Mutating an antibody Fv against a cadherin domain of human Protocadherin Fat 4

Target, the Fat 4 cadherin domain: LQAIESVNVVENWQAGHSIFQAKAVDPDEGVNGMVLYSLKQNPKNLFAINEKNGTISLLGPLDVHAGSYQIEILASDMGVPQLSSSVILTVYVHDVNDNSPVF

Starting antibody Fv: VH: QVQLVQSGAEVKKPGASVKVSCKASGYTFTDDNINWMRQAPGQGLEWMGWIDPEDGDTTYADKFQGRVTFTLDTSISTAYMELSRLRSDDTAVYYCARLLSSTGYKFRYWGQGTLVTVSS VL: DVVMTQSPLSLPVTLGQPASISCRSSQSLLQENGFTFLHWYLQKPGQSPQLLIYLVSDRASGVPDRFSGSGSGTDFTLKISRVEAEDVGVYYCMQLLDLLPTFGQGTKLEIK

Predicted structure:
């Protein structure tokens, strides 16, 4: 089951800026309860994910003319067989002169 | 299994050019940026730049701007680094490495290195 | 550019003894989200560099637990609790802000 999420980013946000906190829970896992995060889709390699805690941050400036970027976040358990789920995160890019709210 | 296999050693004279290849296998070539580093004898690692195999976009380190060109042949999953107007201080082992897009910050896989010797 | 400075540059160690390598950055690597893109690579003799520690303290797959990393801001340390013969090589710290990596000068670890 694939969830869809979105966030808003202003084009002048710096590398290292956190944009999203992924959180997945393995409902079956009593062993470690561990989930590892990765990016199955990382457009232009502009995003980083902490594989242990799911924090996503920018690696470089985003292009406002792209309008948005789609990131696919994969969460995998440590089971056998390995089970995983994903979420599509849409990152909307705003002009610095835009008066719209930014989270 | 994931591999980056580089072309063999080269001996060049000052003023010449060299082109090093880096053939990728075991993963989807367009997923990860290919970075190039070099290491002069007895010296540390020096980053030269990267190329995005998805669209050919490049970034070059300032020191090499104007002398280095990165290219691709996606049909054979191969990246190339060409360094022109060689000088004796360009003698080094040259490495390709992929920056894993799955996390954004790991150089887990490196080529075996290509020794380029520049001497008169 | 962010300059990475390692010390010592040469580290002779007796087998079984601990080792410690310092890395200092010219500017803070701490990001507002708590990410610190500070990584350690080991280049064994005759080999390509291999990832050892990422994000300050996380061990890469297959790295023994005798290796540990720590630090914050501008000061970082790699420790080996008991040096083994296979640990010989050159250790590099590396930062990766803005996709513009820079490496320390390297620390050559040798068995004396």
């Amino acid at each position: 089951l694939q969830a869809i999420e979105s966030v808003n980013v202003v084009e002048n946000w710096q590398a290292g800026h956190s944009i999203f906190q992924a959180k997945a829970v393995d409902p079956d896992e009593g062993v470690n309860g561990m989930v590892l995060y990765s990016l199955k889709q990382n457009p232009k390699n502009l995003f980083a994910i902490n594989e242990k805690n799911g924090t996503i941050s920018l690696l470089g400036p985003l292009d406002v003319h792209a309008g948005s970027y789609q990131i696919e976040i994969l969460a995998s358990d440590m089971g056998v067989p390995q089970l995983s789920s994903s979420v599509i995160l849409t990152v909307y890019v705003h002009d610095v002169n835009d008066n719209s709210p930014v989270f | 299994q994931v591999q980056l296999v580089q072309s063999g050693a080269e001996v060049k004279k000052p003023g010449a050019s060299v082109k090093v290849s880096c053939k990728a296998s075991g993963y989807t070539f367009t997923d990860d940026n290919i970075n190039w580093m070099r290491q002069a004898p007895g010296q540390g690692l020096e980053w030269m730049g990267w190329i995005d195999p998805e669209d050919g976009d490049t970034t070059y380190a300032d020191k090499f701007q104007g002398r280095v060109t990165f290219t691709l042949d996606t049909s054979i999953s191969t990246a190339y680094m060409e360094l022109s107007r060689l000088r004796s201080d360009d003698t080094a082992v040259y490495y390709c490495a992929r920056l894993l897009s799955s996390t954004g910050y790991k150089f887990r896989y490196w080529g075996q290195g290509t020794l380029v010797t520049v001497s008169s | 550019d962010v300059v990475m400075t390692q010390s010592p540059l040469s580290l002779p160690v007796t087998l079984g003894q601990p080792a410690s390598i310092s890395c200092r950055s010219s500017q803070s690597l701490l990001q507002e989200n708590g990410f610190t893109f500070l990584h350690w690579y080991l280049q064994k003799p005759g080999q390509s560099p291999q990832l050892l520690i990422y994000l300050v303290s996380d061990r890469a797959s297959g790295v023994p637990d005798r290796f540990s990393g720590s630090g914050s801001g501008t000061d970082f340390t790699l420790k080996i609790s008991r040096v083994e013969a296979e640990d010989v090589g050159v250790y590099y710290c590396m930062q990766l802000l803005d996709l513009l990596p820079t490496f320390g000068q390297g620390t050559k670890l040798e068995i004396k």

Antibody residues are marked HC (heavy chain) or LC (light chain) and numbered sequentially along each chain; residues with neither mark belong to the target. Every structure and every effect on binding described here is computed, not measured.

The site centers on target strand residues F47 to N50, T55, S57 and L58. Around them lie Q14 to S18, S38 and L39, a loop carrying N42, K44 and N45, the charged pair E51 and K52, and L59. In the starting model, CDR-H3 and CDR-L1 meet over A48 and I49, while HC D52, D55 and D57 form salt bridges with target K44.

1. The first candidate makes two mutations in CDR-L1: Q to R at LC position 31 and F to L at LC position 35. LC Q31 rests against G16, and LC F35 covers A48, I49, N50, T55 and S57. The pair is predicted to be highly advantageous, and both are carried forward. LC R31 keeps the G16 contact and hydrogen-bonds to the A15 backbone. LC L35 gives up N50, but its backbone forms hydrogen bonds with G16 and S57. Elsewhere, LC F37, L55 and L96 gain contacts with target L58, N50 and L59, respectively, while LC N33 stops resting on S18. The light chain may be settling closer, though this candidate cannot separate the two mutations.

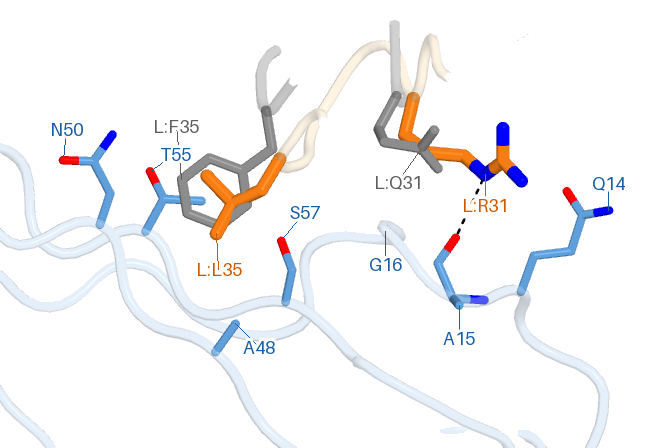
Q to R at LC position 31 and F to L at LC position 35 near target A15, G16, A48 and S57, with old side chains gray, new ones orange and target residues blue. The close-ups each come from a single predicted structure, whose polar contacts are dashed; only those that persist from model to model count as bonds in the text.

2. Next comes T to I at HC position 103, in CDR-H3. The threonine shares a backbone hydrogen bond with I49 and touches E51. Against the best design so far, the mutation is computed to be very unfavorable, and no reliable bound arrangement emerges. Isoleucine replaces a hydroxyl with a larger nonpolar group, which may suit the neighborhood of E51 poorly.

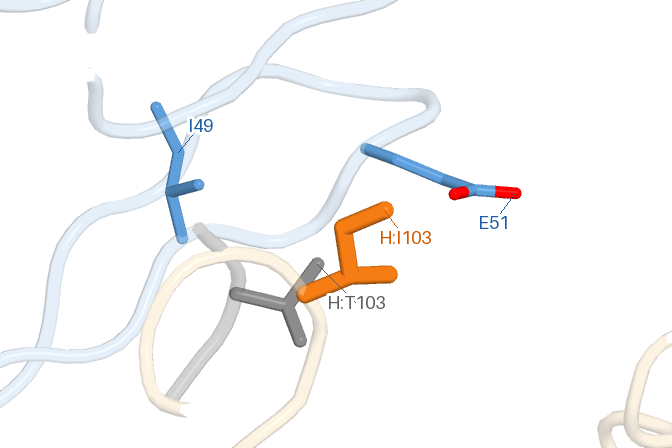
T to I at HC position 103, with target I49 and E51.

3. In CDR-L3, L to Q at LC position 97 replaces a side chain lying against A15. This is predicted to be damaging. The glutamine finds no lasting contact and the antibody shifts: CDR-H3 gains contacts with S38, N42 and N45 but loses the hydrogen bonds from HC S101 to N42 and from HC T103 to I49. The leucine's small hydrophobic contact may therefore help orient the whole Fv.

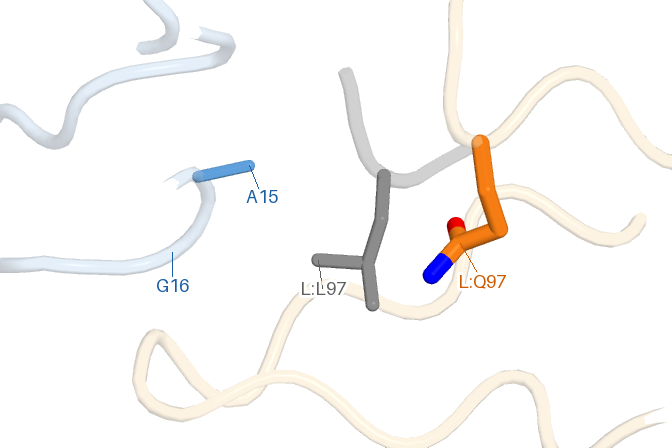
L to Q at LC position 97, with target A15 and G16.

4. D to E at LC position 58 lengthens the CDR-L2 residue that forms a salt bridge with K52. The mutation is predicted to be tolerated but neutral, and is not kept. Glutamate preserves the bridge and also lies against K52, suggesting that either length can deliver the charge.

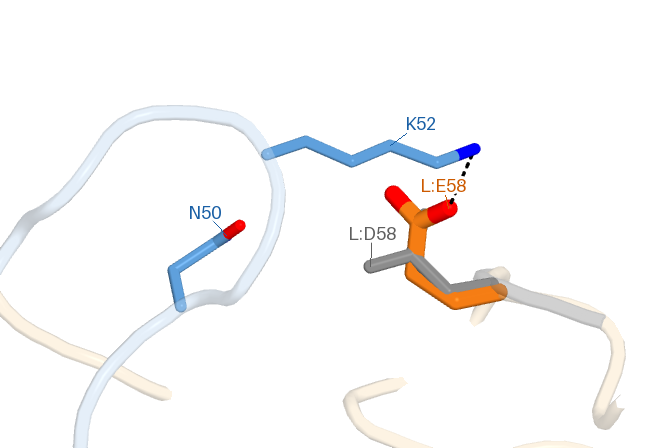
D to E at LC position 58, with target N50 and K52.

5. This candidate carries Y to M at HC position 105, in CDR-H3. The tyrosine covers A48 and I49 and hydrogen-bonds to the I49 backbone. Its replacement is predicted to be severely damaging, leaving the antibody's placement uncertain. Flexible methionine probably cannot stand in for a flat ring tipped with a hydroxyl.

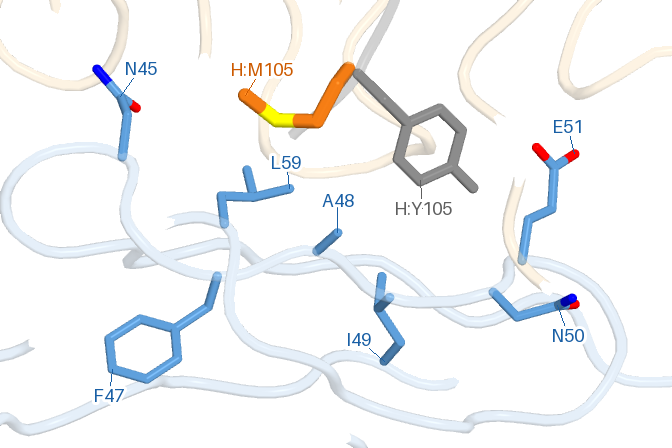
Y to M at HC position 105, with target N45, A48, I49 and L59.

6. L to F at LC position 35 restores the starting residue while retaining LC R31. The leucine touches A48, I49, T55 and S57, and its backbone bonds to G16 and S57. The reversal is computed to be unfavorable. Phenylalanine regains N50 and keeps the G16 bond, but the S57 bond disappears, as does the packing of HC Y105 against I49. Leucine thus contributes in its own right, perhaps because a smaller side chain lets neighboring residues seat better.

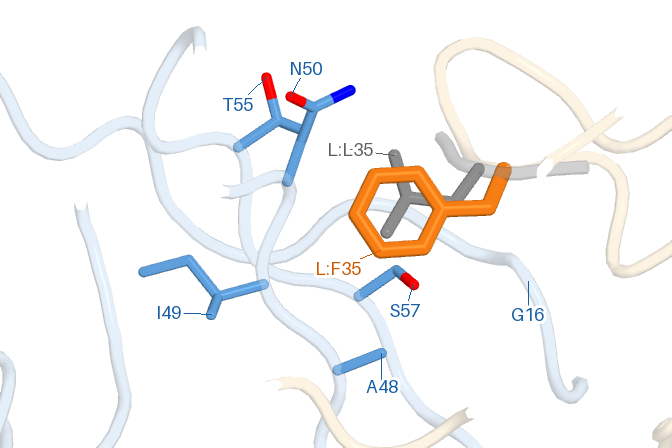
L to F at LC position 35, with target G16, A48, N50 and S57.

7. Here S to N at HC position 101, in CDR-H3, accompanies D to E at LC position 58. The serine touches N42 and bonds to it through its backbone; the aspartate pairs with K52. Together the mutations are predicted to be damaging. HC N101 adds a hydrogen bond to N42 and the salt bridge survives, but HC T103 loses E51 and LC F37 loses L58. Since the LC mutation was neutral alone, the larger asparagine is the likelier cause, despite its extra bond.

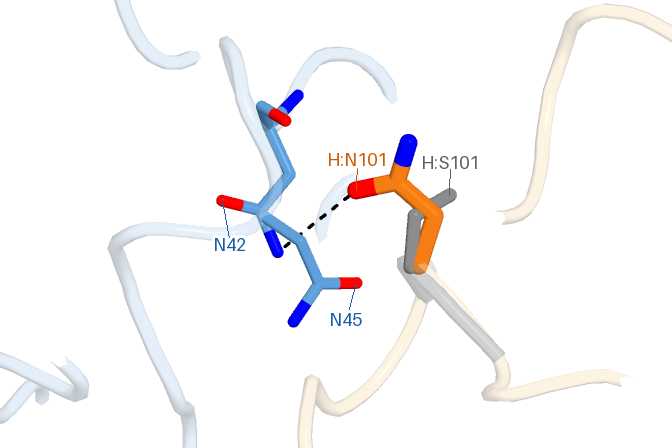
S to N at HC position 101, with target N42 and N45.

8. S to M at HC position 102 is combined with L to H at LC position 35. The CDR-H3 serine pairs backbone to backbone with L39, and the leucine sits on the central strands. The computed result is strongly unfavorable, with no dependable model of the complex. Methionine might crowd the loop, or polar histidine might suit the strand surface poorly; neither can be singled out.

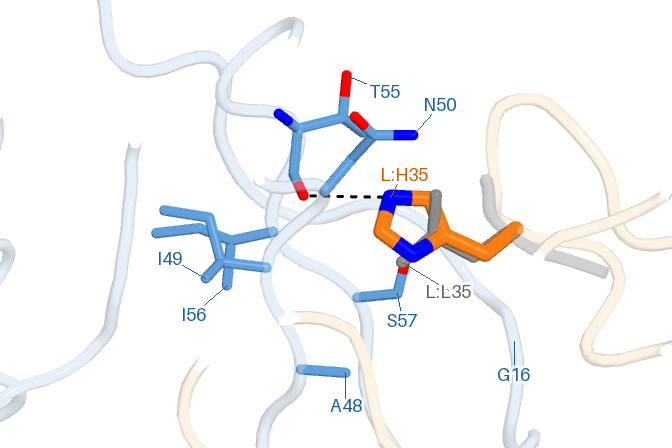
L to H at LC position 35, with target A48, I49, T55 and S57.

9. Another pair joins Y to L at HC position 105 with D to W at LC position 98. The tyrosine lies over A48 and I49, while the CDR-L3 aspartate shares a backbone hydrogen bond with L59. This candidate is predicted to be very damaging and cannot be placed with confidence. Given candidate 5, losing the tyrosine could suffice, although the bulky tryptophan may contribute.

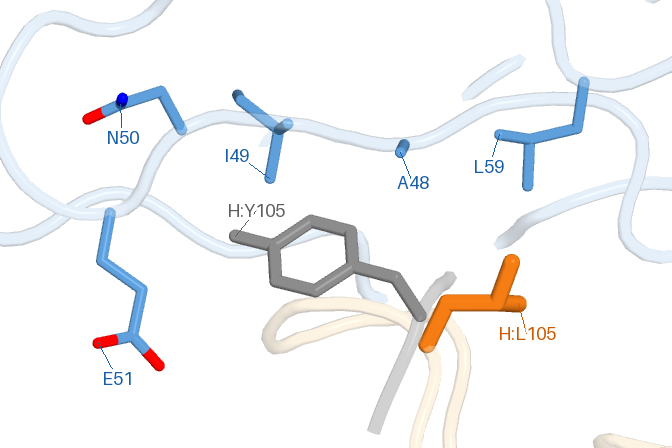
Y to L at HC position 105, with target A48, I49 and L59.

10. N to K at LC position 33 alters a CDR-L1 residue whose backbone now bonds to S18. The mutation is computed to be slightly favorable and joins the best design so far. Lysine makes the same backbone bond, so the contacts do not explain the gain.

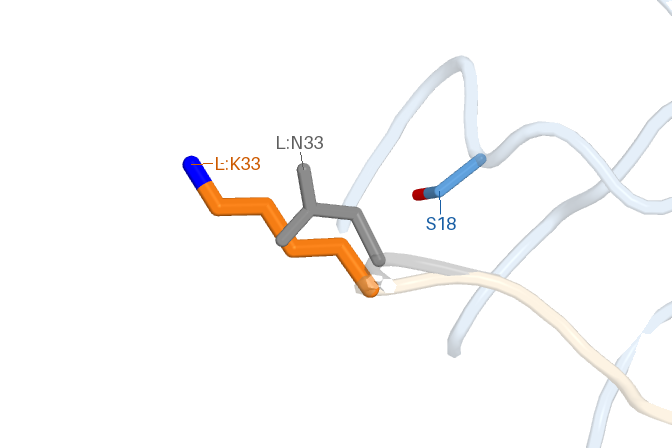
N to K at LC position 33, with target S18.

11. R to Q at LC position 31 comes with L to V at LC position 99, in CDR-L3. The arginine bonds to the A15 backbone and touches G16; the leucine rests on L59. The combination is predicted to be strongly damaging. Both new residues keep those contacts, and LC V99 adds a backbone bond with L59, yet LC L35 loses I49 and T55 and HC T103 loses E51. Looser central packing may be responsible, but which mutation causes it is unresolved.

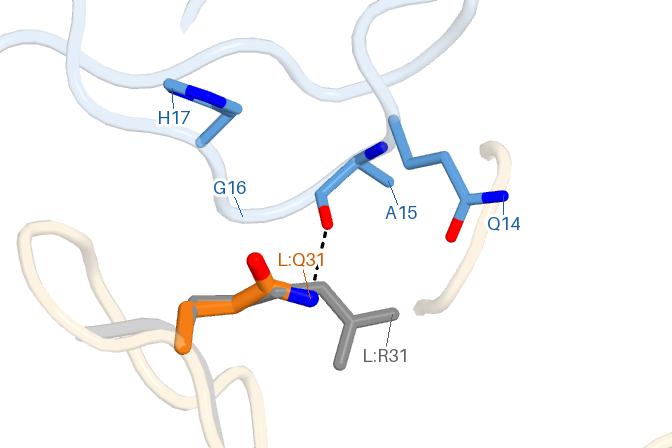
R to Q at LC position 31, with target Q14 through H17.

12. In CDR-H1, N to Q at HC position 33 extends a side chain that by now only grazes N45. This is predicted to be slightly advantageous and is retained. Glutamine lies against N45 and hydrogen-bonds to the K44 backbone, while HC L99 also meets N45. The extra methylene probably brings the amide within reach of this loop.

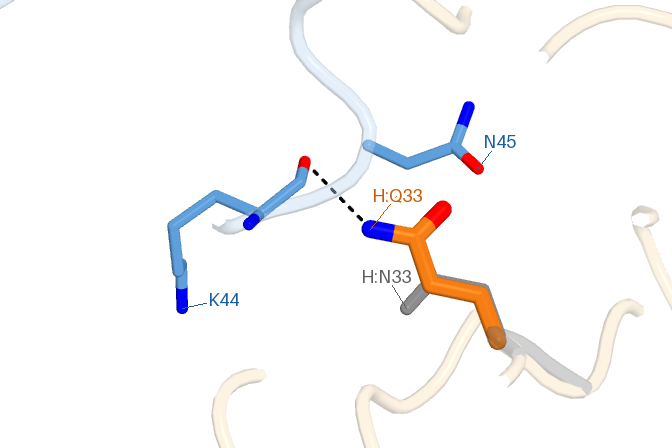
N to Q at HC position 33, with target K44 and N45.

13. G to W at HC position 104 is paired with L to Y at LC position 96. The CDR-H3 glycine bonds through its backbone to N45, and the CDR-L3 leucine touches L59. The pair is computed to be highly unfavorable, yielding no trustworthy bound structure. Either ring could overfill the interface, and losing glycine may also restrict the loop's shape.

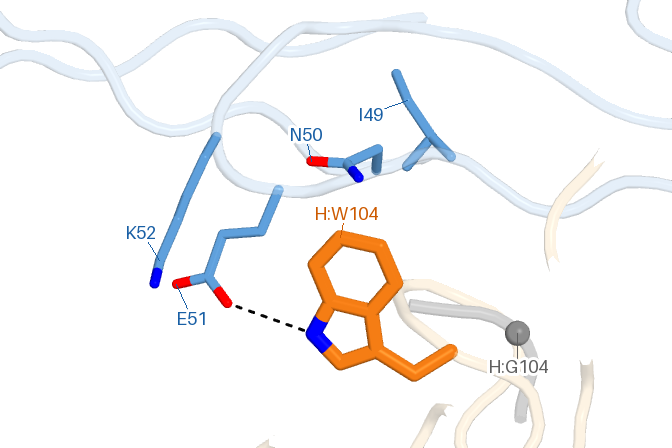
G to W at HC position 104, with the old binder overlaid on the new pose beside target I49 through K52.

14. S to T at HC position 101 adds a methyl group to the residue whose backbone bonds to N42. The predicted effect is severely damaging, and the binding arrangement becomes uncertain. Together with candidate 7, this suggests little room for anything larger than serine, with branching near the backbone perhaps especially costly.

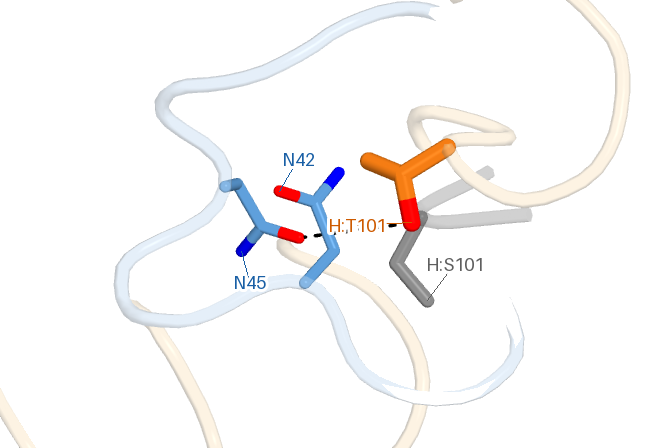
S to T at HC position 101, with target N42 and N45.

The best design overall is candidate 12, which combines LC R31, LC K33, LC L35 and HC Q33. It is computed to be far more favorable than the start, and its interface is modelled with confidence.

Final design: VH: QVQLVQSGAEVKKPGASVKVSCKASGYTFTDDQINWMRQAPGQGLEWMGWIDPEDGDTTYADKFQGRVTFTLDTSISTAYMELSRLRSDDTAVYYCARLLSSTGYKFRYWGQGTLVTVSS VL: DVVMTQSPLSLPVTLGQPASISCRSSQSLLREKGLTFLHWYLQKPGQSPQLLIYLVSDRASGVPDRFSGSGSGTDFTLKISRVEAEDVGVYYCMQLLDLLPTFGQGTKLEIK

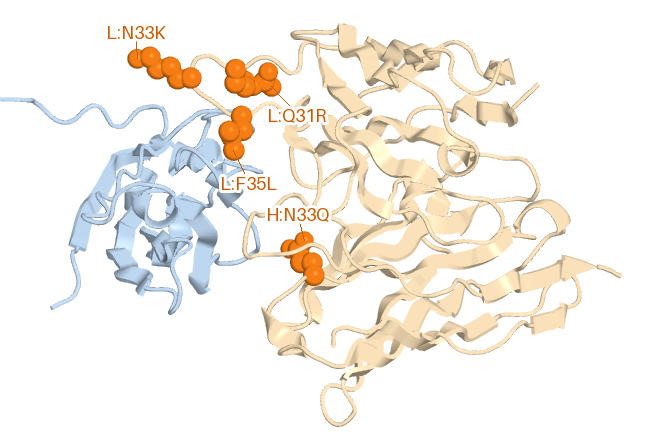
The whole final complex, with the target pale blue, the binder pale orange and side chains that differ from the start as orange spheres.

For this target, the predictions favor a CDR-H3 that keeps small residues at HC positions 101 to 104, whose backbone bonds to N42, L39, I49 and N45, followed by HC Y105 over A48 and I49. On the light chain they favor leucine over phenylalanine at LC position 35, and leucine over glutamine at LC position 97, beside A15. LC R31 and the CDR-L3 leucines around L59 belong to the preferred design, though none was changed alone. HC Q33 and LC K33 offer small predicted gains.

The modelled interface also matches charges, with acidic side chains facing K44 and K52 and HC K106 facing E51, although no candidate removed these charges. The predictions argue against enlarging the small CDR-H3 residues, replacing HC Y105 with a nonaromatic side chain, or accepting an extra hydrogen bond at the expense of packing elsewhere.